Substitution analysis of a nanobody against a RelE/ParE family toxin

This site asks one binder to satisfy two kinds of surface: a strand whose backbone offers hydrogen bonds, and helices that mix aromatic and aliphatic side chains with charged ones. The target is a type II toxin-antitoxin system RelE/ParE family toxin from Chitinophagaceae, and the binder is a 126-residue nanobody. All structures and binding changes described here are computed, not measured.

Target sequence: MPKYFITKKAVEDLTAIWEYTFETWSERQADKYYAMLAATFEQILEHPEMGKKYPEVDAGLMGLRVGKHIVFYRMMPANDIEVIRILHQSMDLKSRMEE

Starting nanobody: QVQLVESGGGLVQAGDSLRLSCAASGRTYSLVQMAWFRQAPGKEREFVAAIDLYFGRTYYADSVRGRFTISKDNAKNTVNLRMNSLKSEDTAIYYCAALEYLALNALHEPEVYDYWGQGTQVTVSS

This is the structural model for those sequences.
Amino acid sequence: MPKYFITKKAVEDLTAIWEYTFETWSERQADKYYAMLAATFEQILEHPEMGKKYPEVDAGLMGLRVGKHIVFYRMMPANDIEVIRILHQSMDLKSRMEE
Amino acid sequence: QVQLVESGGGLVQAGDSLRLSCAASGRTYSLVQMAWFRQAPGKEREFVAAIDLYFGRTYYADSVRGRFTISKDNAKNTVNLRMNSLKSEDTAIYYCAALEYLALNALHEPEVYDYWGQGTQVTVSS
Repeated sequence: MPKYFITKKAVEDLTAIWEYTFETWSERQADKYYAMLAATFEQILEHPEMGKKYPEVDAGLMGLRVGKHIVFYRMMPANDIEVIRILHQSMDLKSRMEE
Repeated sequence: QVQLVESGGGLVQAGDSLRLSCAASGRTYSLVQMAWFRQAPGKEREFVAAIDLYFGRTYYADSVRGRFTISKDNAKNTVNLRMNSLKSEDTAIYYCAALEYLALNALHEPEVYDYWGQGTQVTVSS
């Protein structure tokens, strides 16, 4: 069964998004946005090819837009997925990917 | 390198409570998810509980939900399992496991975890 693995950096991204949403709107909205992002990981497992390629950022990198963010991921053996980063669409992607 | 050391196992009577601890050492900042598994004689290692170290979200096997509580101690790099209302079927070796990823669709799969402790025996007598 295919699995997704969320890197430490991506979990930090997710945490920051949750905290920002919590402070700006509410805990309910933060949990909803978190759930939407988590559901996207499952969608990527089912159809990993549907993301846009980002070779200008890093070779093999794929991205799928969800709300105002892009879920960046890489395909792994056994159809597994590694979620690399979750970045706001307005960010300098190359700079943030190298952090 | 991460090392996990379990403690708190022992012999108790049905209905008793017991608290297990898992102390993590080494490159513990790399850990994202921790879990407890157990293995009874002649059975495969089975999932008991997991915790997301960043959000503090907790997950439980149906057989222990409502009786067991996983928690982390922010000050000590430890994850605890408080086991209430113990039953004879809870008798097993309890293992702490840790992962440098969050893998929510595979919480119950032992092969996903990078690090394991040596285990601590819990025996529940009637």

Numbering is sequential along each chain and follows no antibody scheme. In the starting model, the binder's CDR3 loop lies along the target's N-terminal strand, while CDR1 and CDR2 meet the helices. Each candidate is compared with the parent sequence, the best design up to that point. All substitutions are in the binder.

Candidate 1. The Leu104Met variant is predicted to bind less strongly. In CDR3, Leu104 rests against target Tyr4, and the longer, more flexible methionine keeps that contact while reaching target Phe41. The contacts do not explain the decline, and the starting design remains the parent.

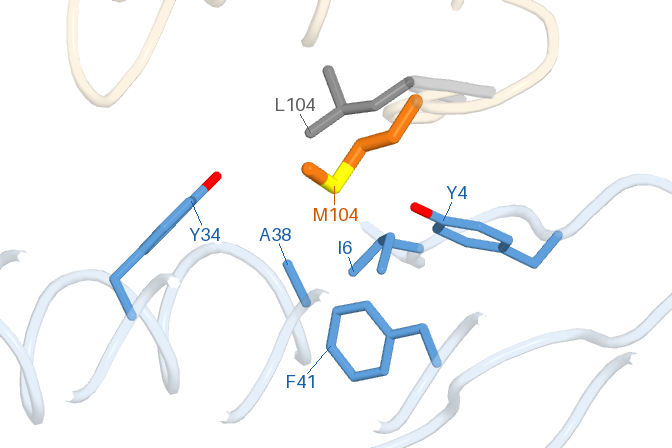
Leu104Met near target Tyr4, Ile6 and Phe41, with the old side chain in gray, the new one in orange and target residues in blue. Throughout, dashed lines are the polar contacts of just the one model drawn; the text goes by what most predictions agree on, which may be fewer bonds.

Candidate 2. Once Glu111Asp is made, the predicted interaction with the target is about the same. Neither acid contacts the target consistently from this CDR3 position, which may be why shortening it matters little. Glu111 is retained.

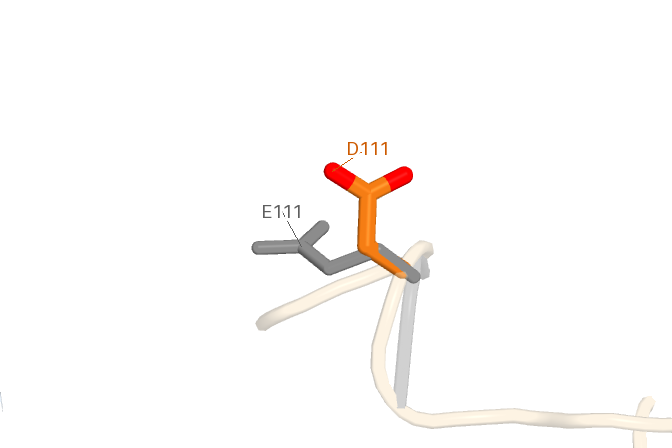
Glu111Asp, with no target residue near enough to show.

Candidate 3. The variant combining Tyr54Trp and Arg57Trp is predicted to bind far worse. In the parent's CDR2, Tyr54 lies against target Lys8, Val11 and Glu12, while Arg57 forms a salt bridge with target Asp31 and leans on target Tyr34. The variant has no reliable docked position. Added bulk and the lost charge are both plausible causes, and the pair is discarded.

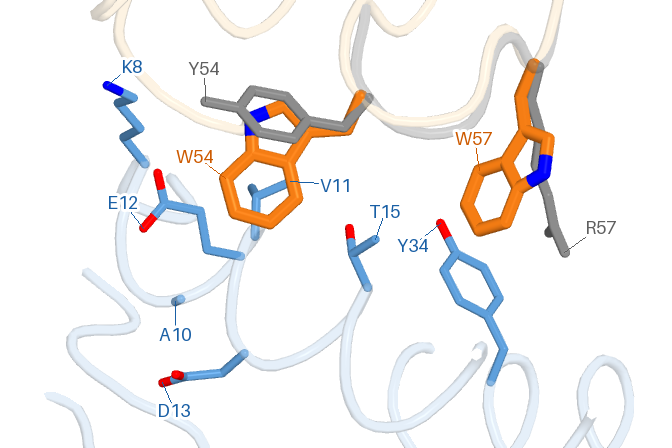
Tyr54Trp and Arg57Trp overlaid on the parent's pose, near target Lys8, Val11, Glu12 and Tyr34.

Candidate 4. Arg57Phe with Val112Tyr shows sharply reduced binding in the model. Phenylalanine cannot pair with target Asp31, and tyrosine needs more room than CDR3 Val112 occupies against target Lys3 and Phe5. The complex cannot be modelled with confidence, and either substitution could be responsible. Neither is kept.

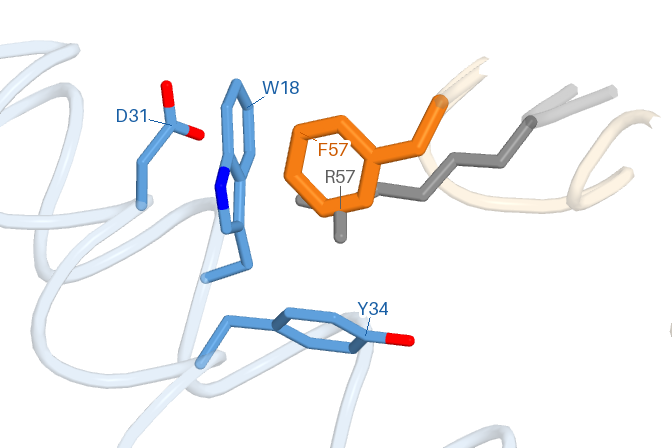
Arg57Phe near target Trp18, Asp31 and Tyr34.

Candidate 5. If the binder undergoes Tyr54Trp alone, its complex is expected to form far less readily. Again no dependable pose emerges, suggesting that the larger ring fits poorly against target Lys8, Val11 and Glu12. This substitution could account for candidate 3 by itself, so the effect of Arg57Trp remains unknown. Tyr54 stays.

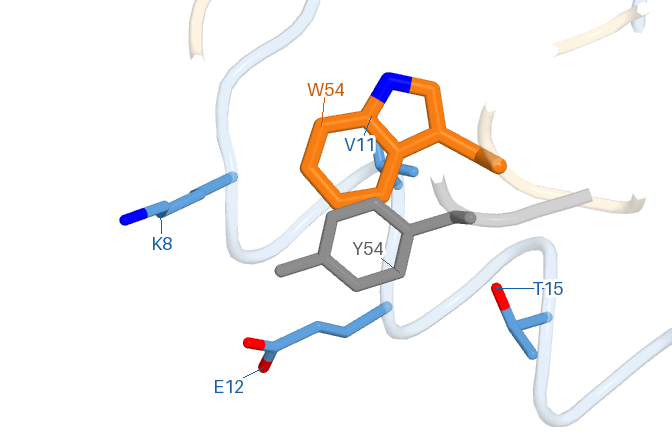
Tyr54Trp near target Lys8, Val11, Glu12 and Thr15.

Candidate 6. The Tyr29Trp and Asn105Ile variant is predicted to bind much less strongly. In the parent, CDR1 Tyr29 has a backbone hydrogen bond to target Lys8, and CDR3 Asn105 hydrogen-bonds to the target backbone at Pro2 and Tyr4. An isoleucine side chain cannot make such bonds, a possible cause, although the placement is uncertain and Tyr29Trp may contribute. The parent stands.

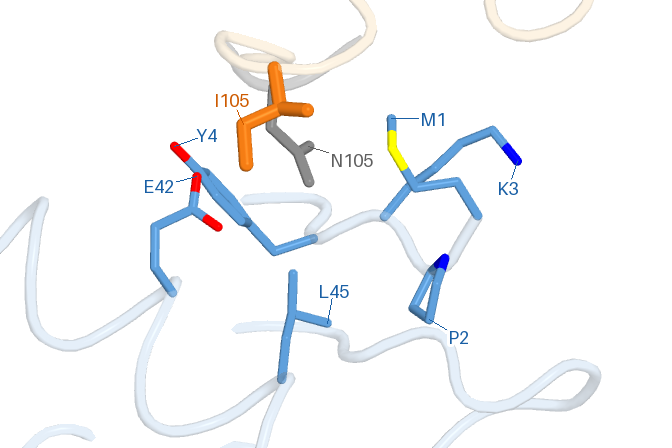
Asn105Ile overlaid on the parent's pose, near target Pro2, Lys3 and Tyr4.

Candidate 7. Once Asp52Gln and Ala103Ser are made, the predicted interaction is severely undermined. CDR2 Asp52 only grazes target Tyr34, while CDR3 Ala103 sits against target Phe5. The variant does not dock convincingly. A hydroxyl may be unwelcome beside that ring, or losing the aspartate may disturb CDR2. Both substitutions are dropped.

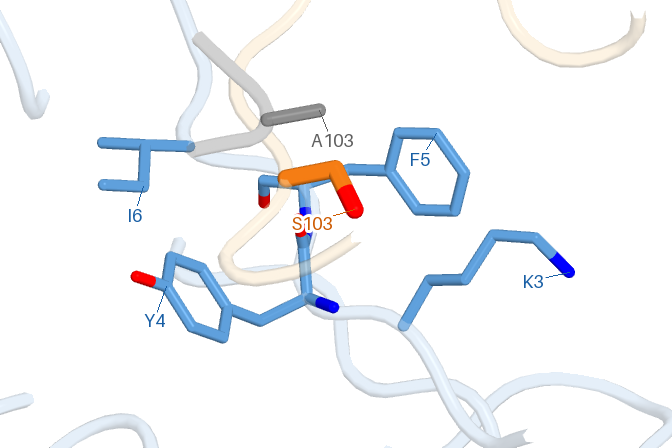
Ala103Ser overlaid on the parent's pose, near target Lys3, Tyr4, Phe5 and Ile6.

Candidate 8. The variant carrying Ser30Thr and Phe55Gln is judged a better binder by the model. CDR1 Ser30 brushes target Lys8, whereas threonine has no consistent contact. In CDR2, Gln55 keeps the phenylalanine's contacts with target Thr15, Trp18 and Tyr34 but loses target Leu14. A flexible amide may suit this partly polar patch, though the comparison cannot apportion credit. This candidate becomes the parent.

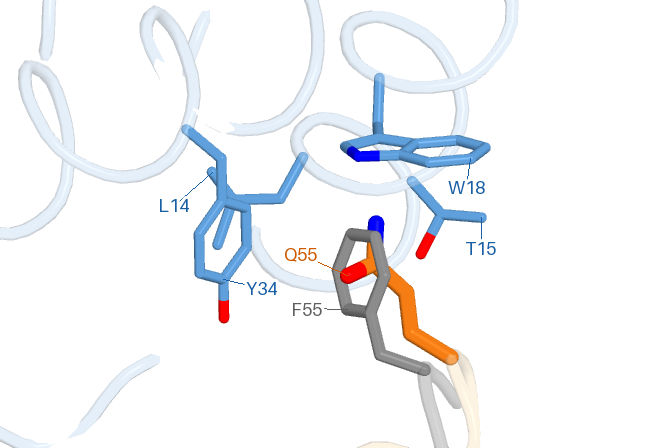
Phe55Gln near target Leu14, Thr15, Trp18 and Tyr34.

Candidate 9. The Leu99Gly variant shows improved predicted binding. Neither residue steadily touches the target, but binder Leu104 gains a contact with target Ile6. Removing a side chain at the base of CDR3 may let the loop settle more closely against the strand. Gly99 is carried forward.

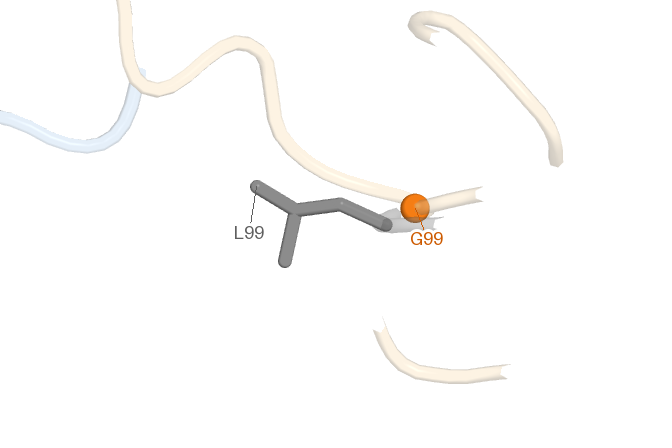
Leu99Gly, with no target residue within drawing distance.

Candidate 10. If the binder undergoes Thr30Ser, its complex is expected to form about as readily. The reversion restores the faint contact with target Lys8. Its neutrality suggests that Phe55Gln supplied the gain in candidate 8, although that inference comes from a background containing Gly99. The parent keeps Thr30.

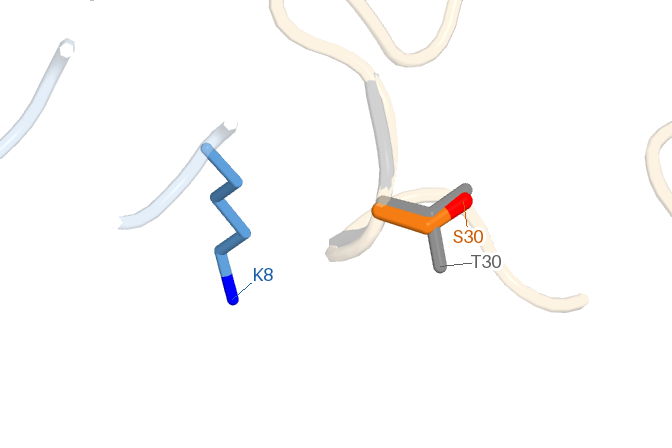
Thr30Ser beside target Lys8.

Candidate 11. The Ala103Val and Leu104Met variant is predicted to bind more strongly. Valine keeps the contact with target Phe5 and adds target Lys3. Methionine keeps target Tyr4 and Ile6 and extends to target Tyr34 and Phe41, so the pair covers more nonpolar surface. Because Leu104Met alone was unfavorable in candidate 1, the gain may come from valine, or methionine may help only alongside valine or the intervening substitutions. Both enter the parent sequence.

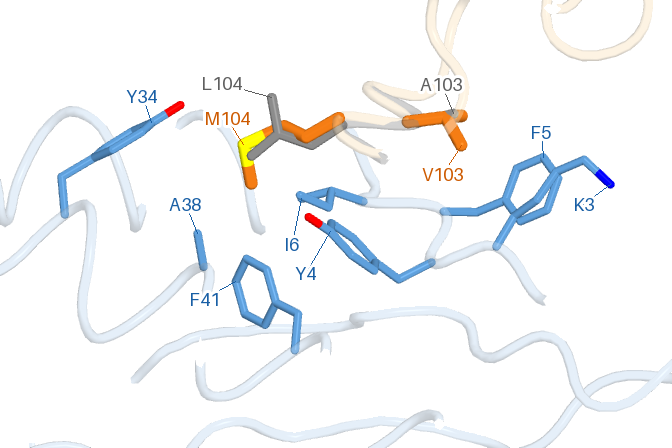
Ala103Val and Leu104Met near target Lys3, Tyr4, Phe5, Ile6, Tyr34 and Phe41.

Candidate 12. Once Leu102Ile is made, the predicted interaction is greatly weakened. Both isomers pack against target Ile6 and Val11 from CDR3 and hydrogen-bond backbone to backbone with that Ile6. Elsewhere, binder Val32 loses target Val11, and binder Tyr54 gains a hydrogen bond to target Glu12. Branching nearer the backbone may shift the fit, but these contacts hardly explain so large a loss. Leu102 is retained.

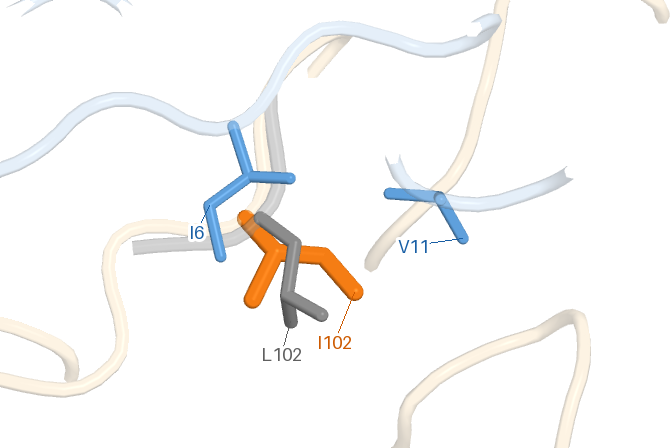
Leu102Ile near target Ile6 and Val11.

Candidate 13. The model judges the Tyr29Asn and Ala106Lys variant a far worse binder. In this parent, Tyr29 only skims target Lys8, and CDR3 Ala106 lies against target Lys3. No trustworthy pose is obtained. Repulsion between the lysines is plausible, but so is a change in CDR1 shape. The parent is unchanged.

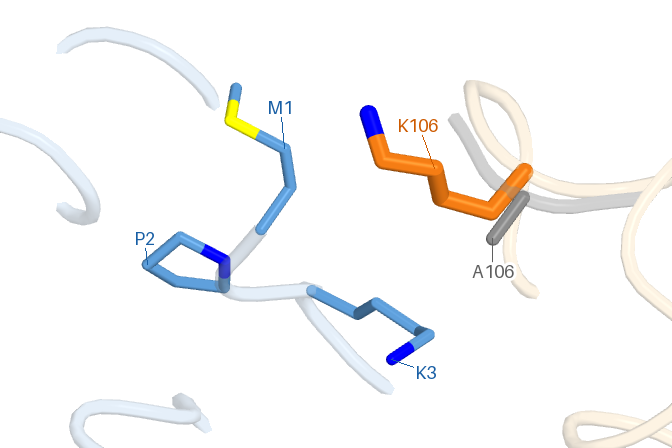
Ala106Lys near target Met1, Pro2 and Lys3.

Candidate 14. Leu102Trp with Asn105Lys shows greatly reduced predicted binding. Tryptophan may crowd target Ile6 and Val11, and lysine lacks the amide suited to bonding with the target backbone at Pro2 and Tyr4. With the binding position unresolved, both explanations are tentative. The pair is set aside.

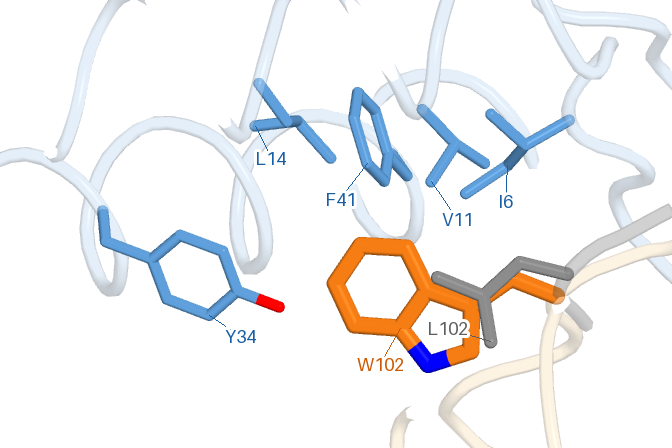
Leu102Trp near target Ile6, Val11, Leu14, Tyr34 and Phe41.

Candidate 15. If the binder undergoes Leu102Met and Asn105Gly, its complex is expected to form much less readily. Methionine alters the shape presented to target Ile6 and Val11, while glycine removes the polar side chain facing the target backbone. The model finds no clear pose, and the effects cannot be separated. Neither substitution is adopted.

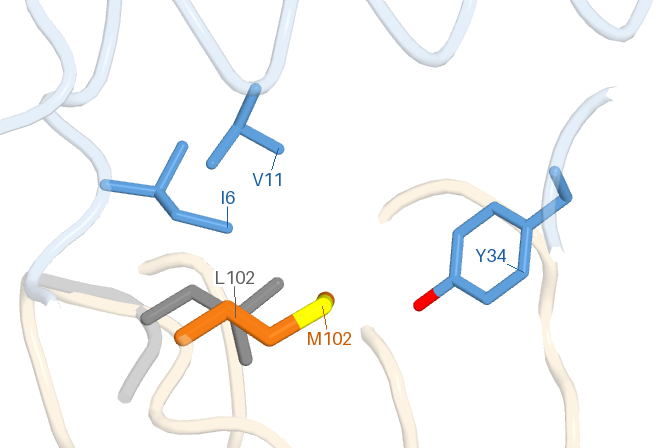
Leu102Met near target Ile6, Val11 and Tyr34.

Candidate 16. The Tyr54Arg and Val103Asn variant is predicted to bind far less strongly. In the parent, Tyr54 covers target Val11 and Glu12, and Val103 packs against target Lys3 and Phe5. Arginine could in principle pair with that glutamate, but the variant cannot be placed reliably. Lost nonpolar packing at either position may be the cause, and the parent is kept.

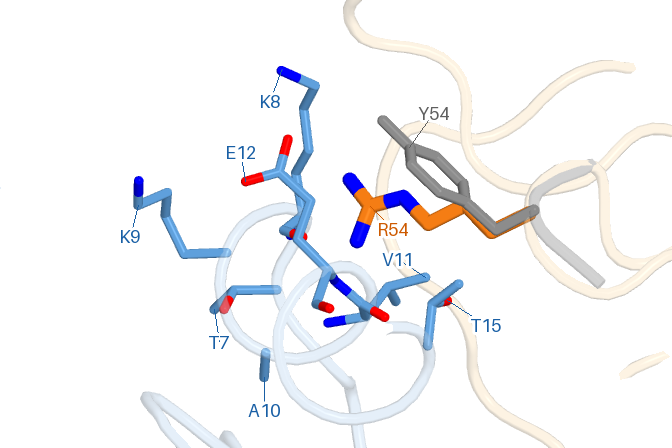
Tyr54Arg overlaid on the parent's pose, near target Lys8, Val11, Glu12 and Thr15.

The best design overall is candidate 11, which carries Ser30Thr, Phe55Gln, Leu99Gly, Ala103Val and Leu104Met. It is predicted to bind far better than the starting nanobody, with a confidently modelled interface.

Final nanobody: QVQLVESGGGLVQAGDSLRLSCAASGRTYTLVQMAWFRQAPGKEREFVAAIDLYQGRTYYADSVRGRFTISKDNAKNTVNLRMNSLKSEDTAIYYCAAGEYLVMNALHEPEVYDYWGQGTQVTVSS

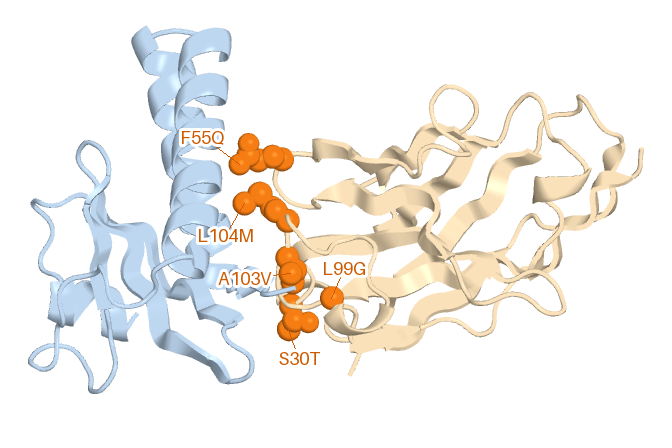
The final complex, with the target in pale blue, the binder in pale orange and side chains that differ from the start as orange spheres.

Against this target, the predictions favor a CDR3 fitted closely to the N-terminal strand. Binder Leu102 bonds to the backbone of target Ile6, and binder Asn105 to that of target Pro2 and Tyr4. Binder Val103 and Met104, favored as a pair, supply medium-sized nonpolar side chains for target Phe5, Tyr4, Tyr34 and Phe41, while Gly99 appears to help the loop indirectly. Binder Tyr101 hydrogen-bonds to target Glu82 and binder Glu109 pairs with target Lys3, though neither was varied. On the helices, the favored binder residues are an aromatic Tyr54 against target Val11 and Glu12, a polar Gln55 beside target Trp18, and a positive Arg57 opposite target Asp31.

The clearest substitutions to avoid are Tyr54Trp and Leu102Ile, each strongly disfavored alone. The predictions also argue against replacing binder Tyr29, Arg57 or Asn105, placing a polar residue at position 103 or lysine at 106, or introducing Asp52Gln or Val112Tyr, but that evidence comes only from paired substitutions.